# Substitutions in a nanobody against a DUF493 protein

The target was a bacterial DUF493 domain-containing protein, possibly a single domain of it. The site consisted mainly of β-strands and their adjoining loops.

Target sequence: MTTQPPDPKLTMVYPCAWVFKVIGADPAALRAAAAEVFGDTPCAISTSNSSRTGRYHCLNLQVAVADEATRQTFHHQLKQHAAVKLVL

Starting nanobody: QVQLVESGGGLVQAGASLRLSCAASGSISDIEFGLMGWYRQAPGKQRELVAAIDTDGTIMNYADSVKGRFTISRDRAKNMVYLQMNSLKPEDTAVYYCNFQWLTDDDPGNSWGQGTQVTVSS

This is the structural model for those sequences.
Amino acid sequence: MTTQPPDPKLTMVYPCAWVFKVIGADPAALRAAAAEVFGDTPCAISTSNSSRTGRYHCLNLQVAVADEATRQTFHHQLKQHAAVKLVL
Amino acid sequence: QVQLVESGGGLVQAGASLRLSCAASGSISDIEFGLMGWYRQAPGKQRELVAAIDTDGTIMNYADSVKGRFTISRDRAKNMVYLQMNSLKPEDTAVYYCNFQWLTDDDPGNSWGQGTQVTVSS
């Protein structure tokens, strides 16, 4: 057996698919934010349970993340983007 | 303002189950969008997302380390969110926090509970 103890900071198996849920007032701006944050990383975008006629729109952004540091960086960059009111 | 209170933590043996509860109260009726989640923080580590569910009951994510073992759910009528934790492992030991992020018209909000300790002994 060649198993080593897992690193306490890395409890997830990577790469993995992750879904970021973003909410904002302008769906075109949300899509632009995803493009800015994810760059060349492929992103599957779908609408979620957001209101069709509501003031705010909700997109699910599914990306493959290579490691925890990348996931945290994407989350932070989305959270900081002016178009994004809320990130999960 | 929304207040969150967690309960259901404790000390258990590896392989056991626990159910965490998060009760939300306050100015909830005006919320257009909301995301409720469970996070955990082990000693010396950063707080990490465990599971998340939106206000319509759509389950968004699980951390890979808990997939197949933990289930997030909610009771909208009671404003409760639950985390069913099965097949607990020592690496699940942490303080578990409930989080609620919401948006009313122009005002985003964010609230954290006080945390509930989960300790899993080998």

The target's strands presented hydrophobic W18, V19, I23, L86 and L88 alongside basic K21 and K85, while a polar loop from S48 to Y56 carried R52 and R55. Numbering is sequential along each chain and follows no antibody scheme.

None of these nanobodies was made or assayed; all structures and binding effects are predictions. In each round, a script applied substitutions to the reference, the best design up to that point.

## Round 1: N61G

In the binder's CDR2, N61 lay against target W18 and hydrogen-bonded to the V19 backbone. Its replacement by glycine was predicted to be beneficial and was carried forward. G61 only grazed target A17 and W18, but the pose shifted. Binder D64 left target C16, while binder M60 settled against W18 and V19 and formed a backbone-to-backbone hydrogen bond with V19. Removing the side chain probably made room for this pairing.

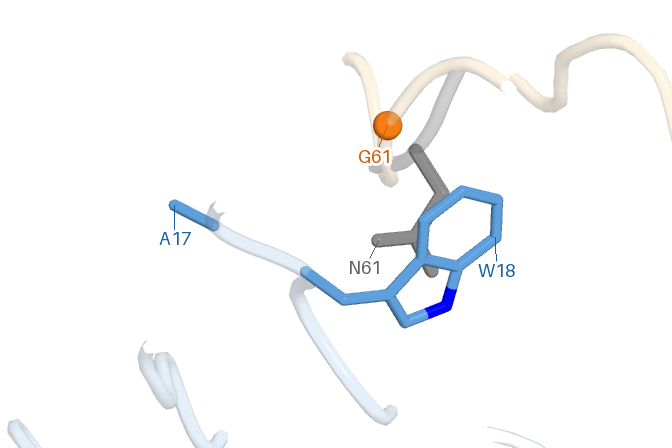
N61G near target A17 and W18, with the old binder overlaid on the new pose (old side chain gray, new orange, target residues blue). In every panel, a dashed line is a polar contact in that particular model; a bond that most other predictions lack is treated as absent in the text.

## Round 2: E32R, F33V and M60L

Binder E32 formed a salt bridge with target R52, F33 nestled among target I23, N49, S50, S51, Y56 and C58, and M60 paired with target V19. Together, the three substitutions were predicted to be deleterious and were discarded. No reliable pose emerged, so the cause could not be assigned.

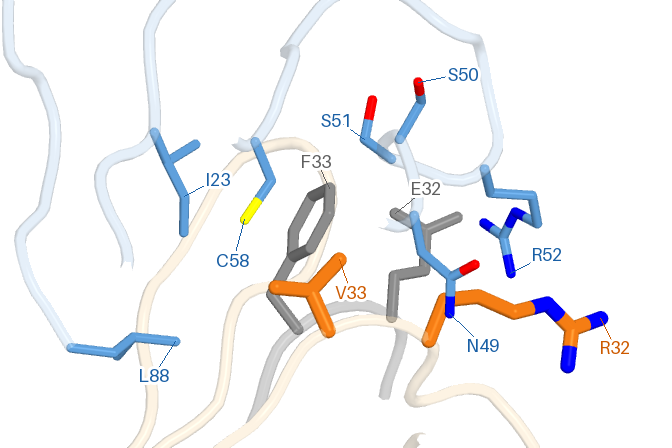
F33V and E32R with target I23, N49 to R52, C58 and L88.

## Round 3: L35F

L35 in CDR1 touched target L88. Phenylalanine here was predicted to be deleterious, and the reference stood. The ring reached both L86 and L88, but the pose moved and binder M60 lost target W18. In this background, the extra bulk may have disturbed packing elsewhere.

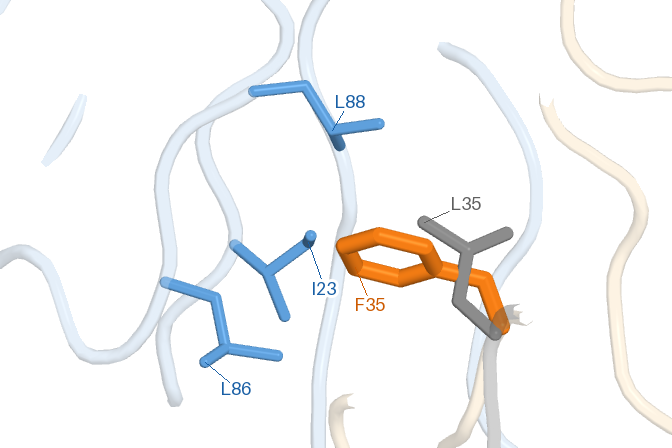
L35F near target I23, L86 and L88, with the old binder overlaid on the new pose.

## Round 4: G61Q

Binder G61 made only glancing contact with target A17 and W18. The predicted effect of glutamine was deleterious, so glycine stayed. The nanobody adopted a different pose, with Q61 brushing target L88, which suggested that the earlier arrangement had little room for a side chain.

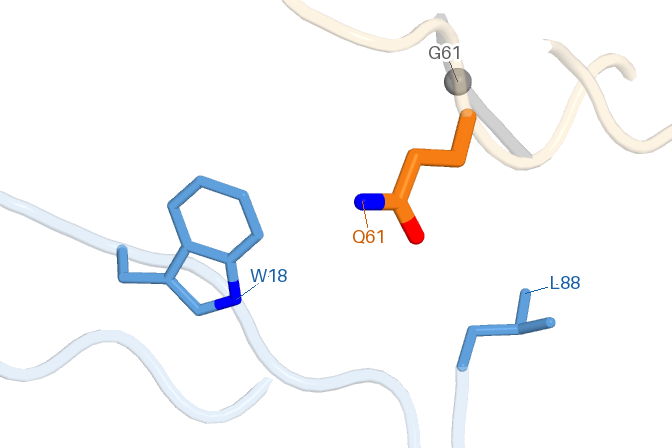
G61Q with target W18 and L88, the old binder overlaid on the new pose.

## Round 5: D106N

D106 in CDR3 formed a salt bridge with target R55, touched and hydrogen-bonded to Y56, and bonded through its backbone to K85. Conversion to the amide was predicted to be deleterious and was not kept. The pose shifted, leaving N106 without a stable contact. Because the two side chains are similar in size, the missing charge was the likely cause.

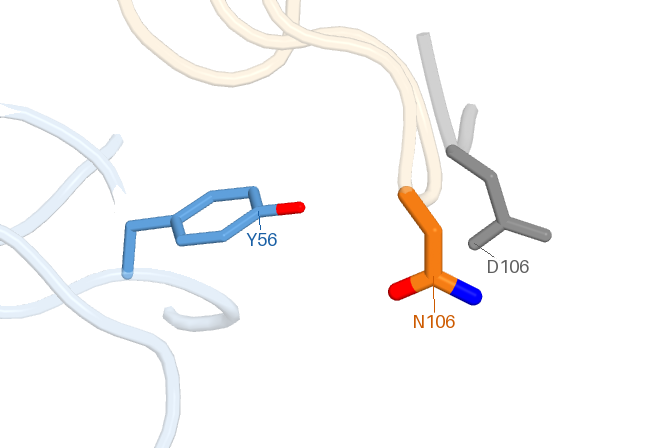
D106N beside target Y56, with the old binder overlaid on the new pose.

## Round 6: E32D

Binder E32 rested on target S51 and R52, engaging both the charge and the backbone of R52. Shortening it to aspartate was predicted to be beneficial, giving a new reference. D32 retained both polar interactions, and binder D30 gained its own salt bridge with R52. The shorter acid may have let both carboxylates share the arginine.

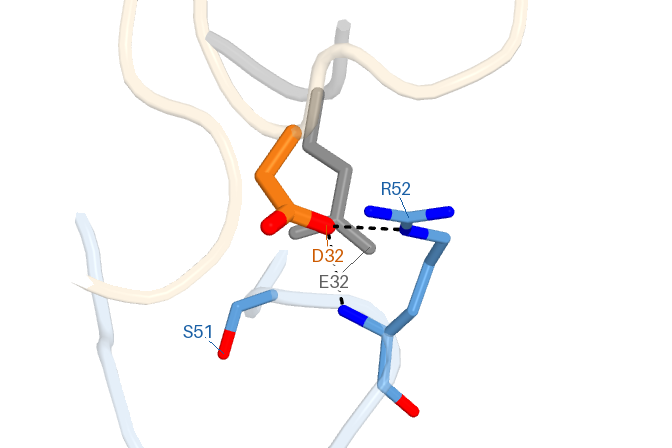
E32D beside target S51 and R52.

## Round 7: F33I

Binder F33 spanned target I23, C58 and the polar loop, including Y56. Isoleucine was predicted to be deleterious, leaving the reference unchanged. I33 kept every partner except Y56, which binder D106 also lost. These losses apparently outweighed new contacts made by binder D56, Q101 and L103.

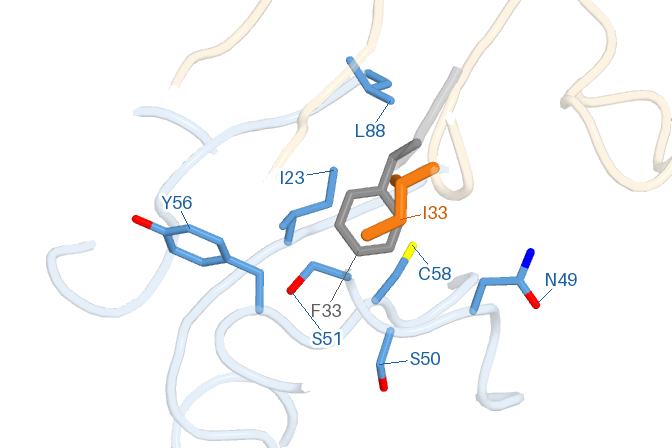
F33I among target I23, N49 to S51, Y56, C58 and L88.

## Round 8: D32W, I59M and G61M

Binder D32 paired with target R52, whereas I59 merely skimmed target V19, and G61 skimmed A17 and W18. This combination was predicted to be strongly deleterious and was dropped. The pose was uncertain. Lost charge or crowding at position 61 could have contributed, but neither was isolated.

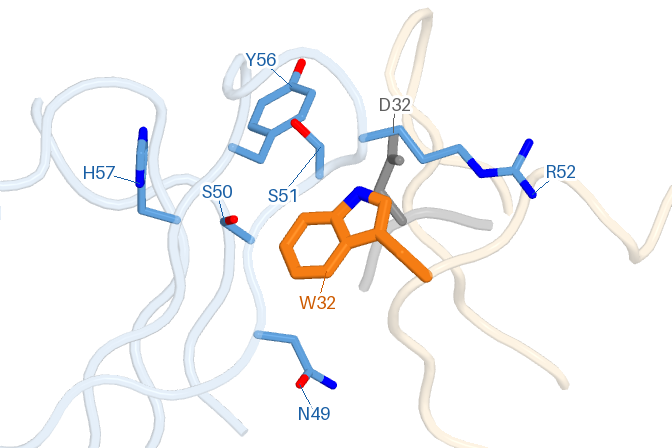
D32W with target N49 to R52, Y56 and H57.

## Round 9: D32R

Binder D32 contacted target S51 as well as R52. Reversing its charge was predicted to be strongly deleterious, so the reference held. R32 touched only target N49, the salt bridge from binder D30 disappeared, and binder D106 no longer lay against target Y56. In this setting, arginine seemed to offer little in exchange for the bonds to R52.

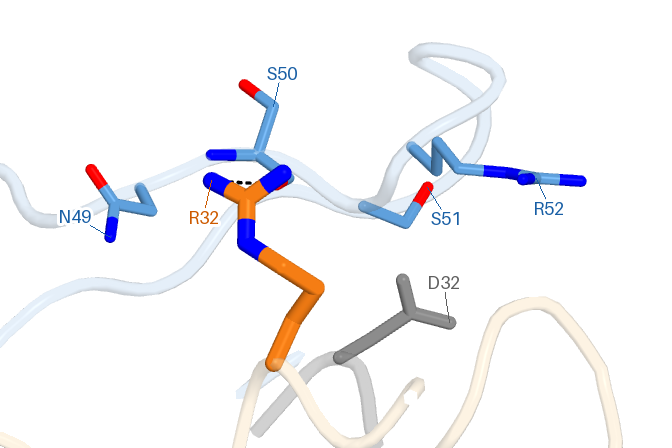
D32R beside target N49, S50, S51 and R52.

## Round 10: D56G, G61N and D106F

Binder D56 hydrogen-bonded to target S48, G61 lay near target A17 and W18, and D106 engaged target R55, Y56 and K85. The predicted effect of replacing all three was strongly deleterious, and none was retained. No dependable pose was found, although the earlier rounds made positions 61 and 106 plausible contributors.

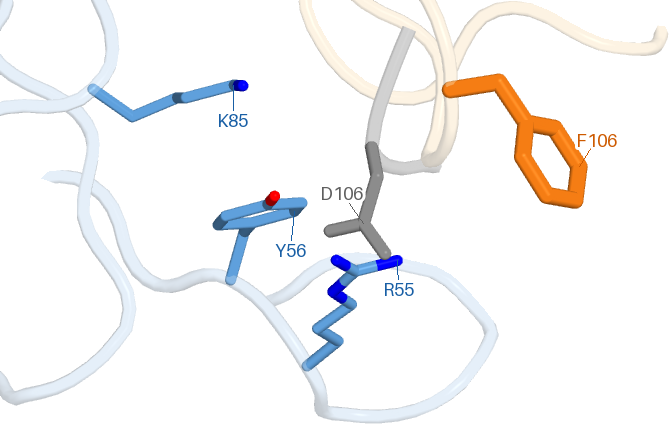
D106F with target R55, Y56 and K85.

## Round 11: L103I

L103 in CDR3 leaned on target K85. Its β-branched isomer was predicted to be deleterious, and leucine remained. I103 added contacts with target I23 and L86, but binder D106 lost its hold on Y56. Branching near the backbone may have altered the shape of CDR3.

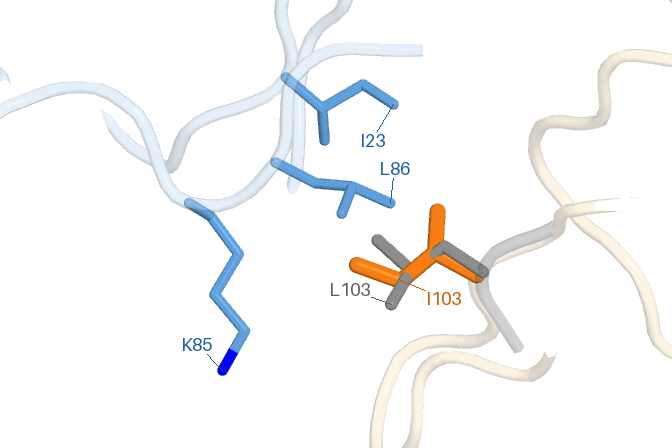
L103I beside target I23, K85 and L86.

## Round 12: D106L

Binder D106 linked CDR3 to target R55, Y56 and K85. Leucine was predicted to be strongly deleterious and was rejected. The variant could not be placed with confidence. As with asparagine, the result suggested that this basic patch favored a carboxylate.

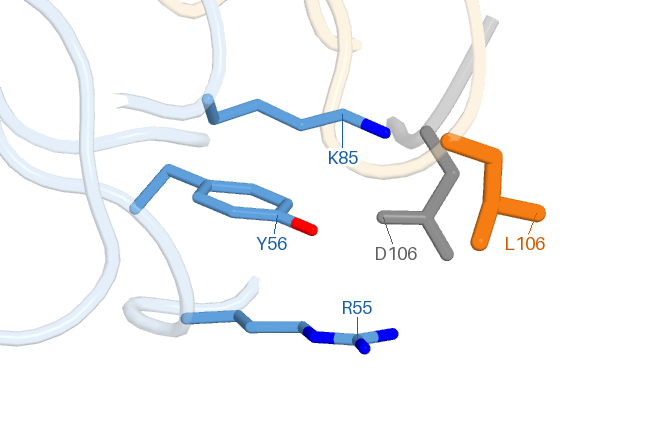
D106L overlaid on the earlier pose, near target R55, Y56 and K85.

## Round 13: F33I and M60L

Binder F33 sat against target I23, C58 and the polar loop, while M60 covered target W18 and V19. The pair of substitutions was predicted to be strongly deleterious and was set aside. There was no trustworthy pose to interpret, but F33I alone had cost less, implying that leucine substituted poorly for the more flexible methionine.

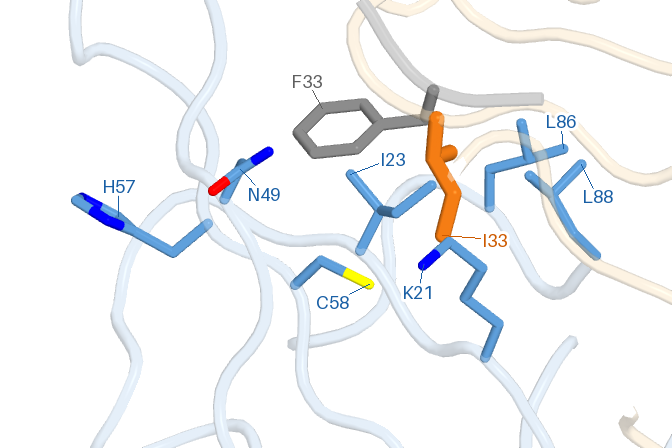
F33I overlaid on the earlier pose, with target residues including I23, N49 and C58.

## Round 14: F33I, D56E and P108T

Binder F33 contacted target I23, C58 and the polar loop, D56 bonded to target S48, and P108 had no consistent partner. Jointly, the substitutions were predicted to be beneficial, and all entered the reference.

I33 touched target I23, S50 and C58. E56 kept the S48 bond and reached N49, hydrogen-bonding to its backbone, while T108 grazed L86. Binder D106 again lost Y56, but Q101, L103 and D105 gained contacts with target L88, I23 and S51, respectively. The longer acid may have helped offset the cost of F33I, although its contribution was not separated from that of P108T.

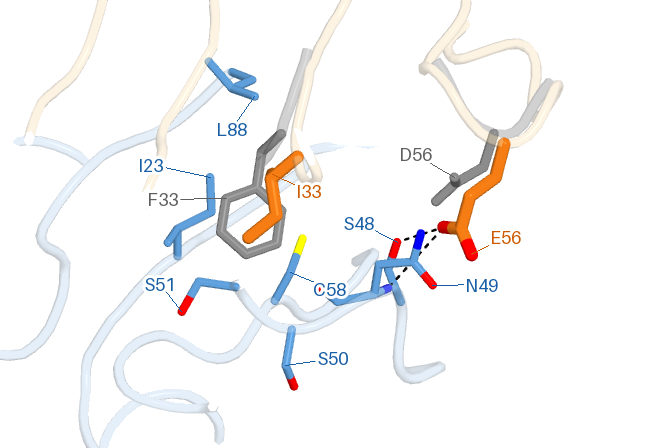
F33I and D56E with target I23, S48 to S51, C58 and L88.

## Round 15: D32R and L35F

Binder D32 still engaged target S51 and R52, and L35 touched target L88. Although each substitution had fared poorly alone, together they were now predicted to be beneficial and were adopted.

R32 lay along target N49 and R52, bonding to N49 through its own backbone and also to the S50 backbone. F35 contacted L88. Binder E56 gained a salt bridge with target K21, I33 reached S51, and A52 met W18 as M60 left it. These gains probably compensated for the lost R52 salt bridge. The reversal could have arisen from the pairing, the changed background or both.

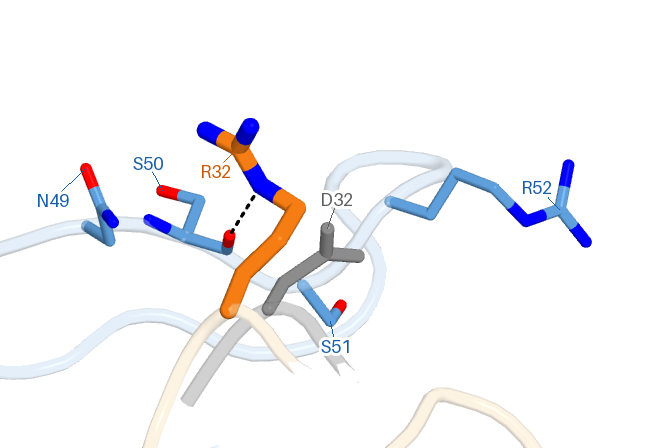
D32R with target N49, S50, S51 and R52.

## Round 16: E56Y and G61T

Binder E56 engaged target K21, S48 and N49, while G61 lightly touched target A17 and W18. The double substitution was predicted to be strongly deleterious, and the reference was kept. No credible pose resulted. Loss of the salt bridge and crowding at position 61 were both possible causes.

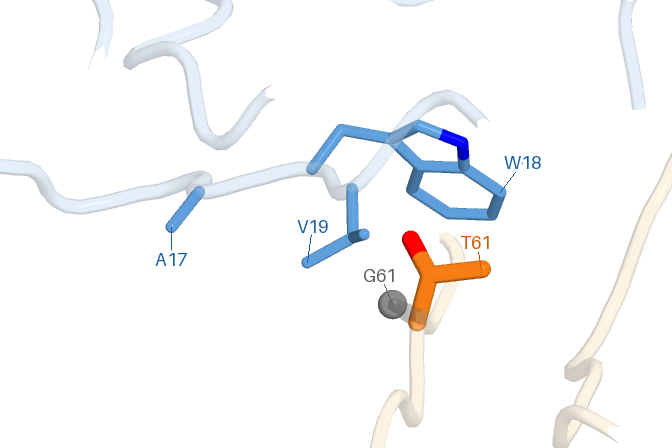
G61T overlaid on the earlier pose, near target A17, W18 and V19.

## The final design and the target's preferences

The best design was the reference from round 15, carrying E32R, F33I, L35F, D56E, N61G and P108T. Collectively, these were predicted to be strongly beneficial relative to the start, and the interface was modelled with confidence.

Final nanobody: QVQLVESGGGLVQAGASLRLSCAASGSISDIRIGFMGWYRQAPGKQRELVAAIDTEGTIMGYADSVKGRFTISRDRAKNMVYLQMNSLKPEDTAVYYCNFQWLTDDDTGNSWGQGTQVTVSS

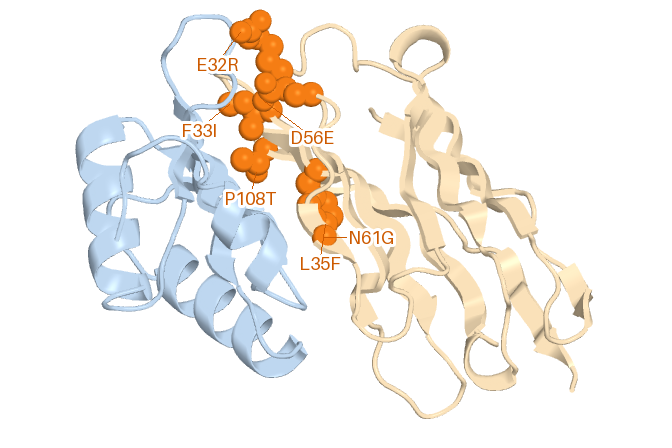
The final complex, with the target pale blue, the binder pale orange and side chains that differ from the start as orange spheres.

The predictions favored acids opposite the target's basic residues: binder D54 and E56 facing K21, and aspartate at 106, which paired with R55 in earlier references. Along the strands, they favored glycine at binder position 61 and methionine at 60, whose backbone paired with target V19. Hydrophobic binder residues 33, 35 and 103 covered target I23, C58, L86 and L88, while binder L49 and A52 met W18. The polar loop took hydrogen bonds from binder D105 and position 32, where aspartate suited one background and arginine another.

The predictions argued against adding a side chain at 61, removing the charge at 106 or introducing β-branching at 103. At 32, 33 and 35, the final residues were favored only in combination, so they should not be assumed to help singly.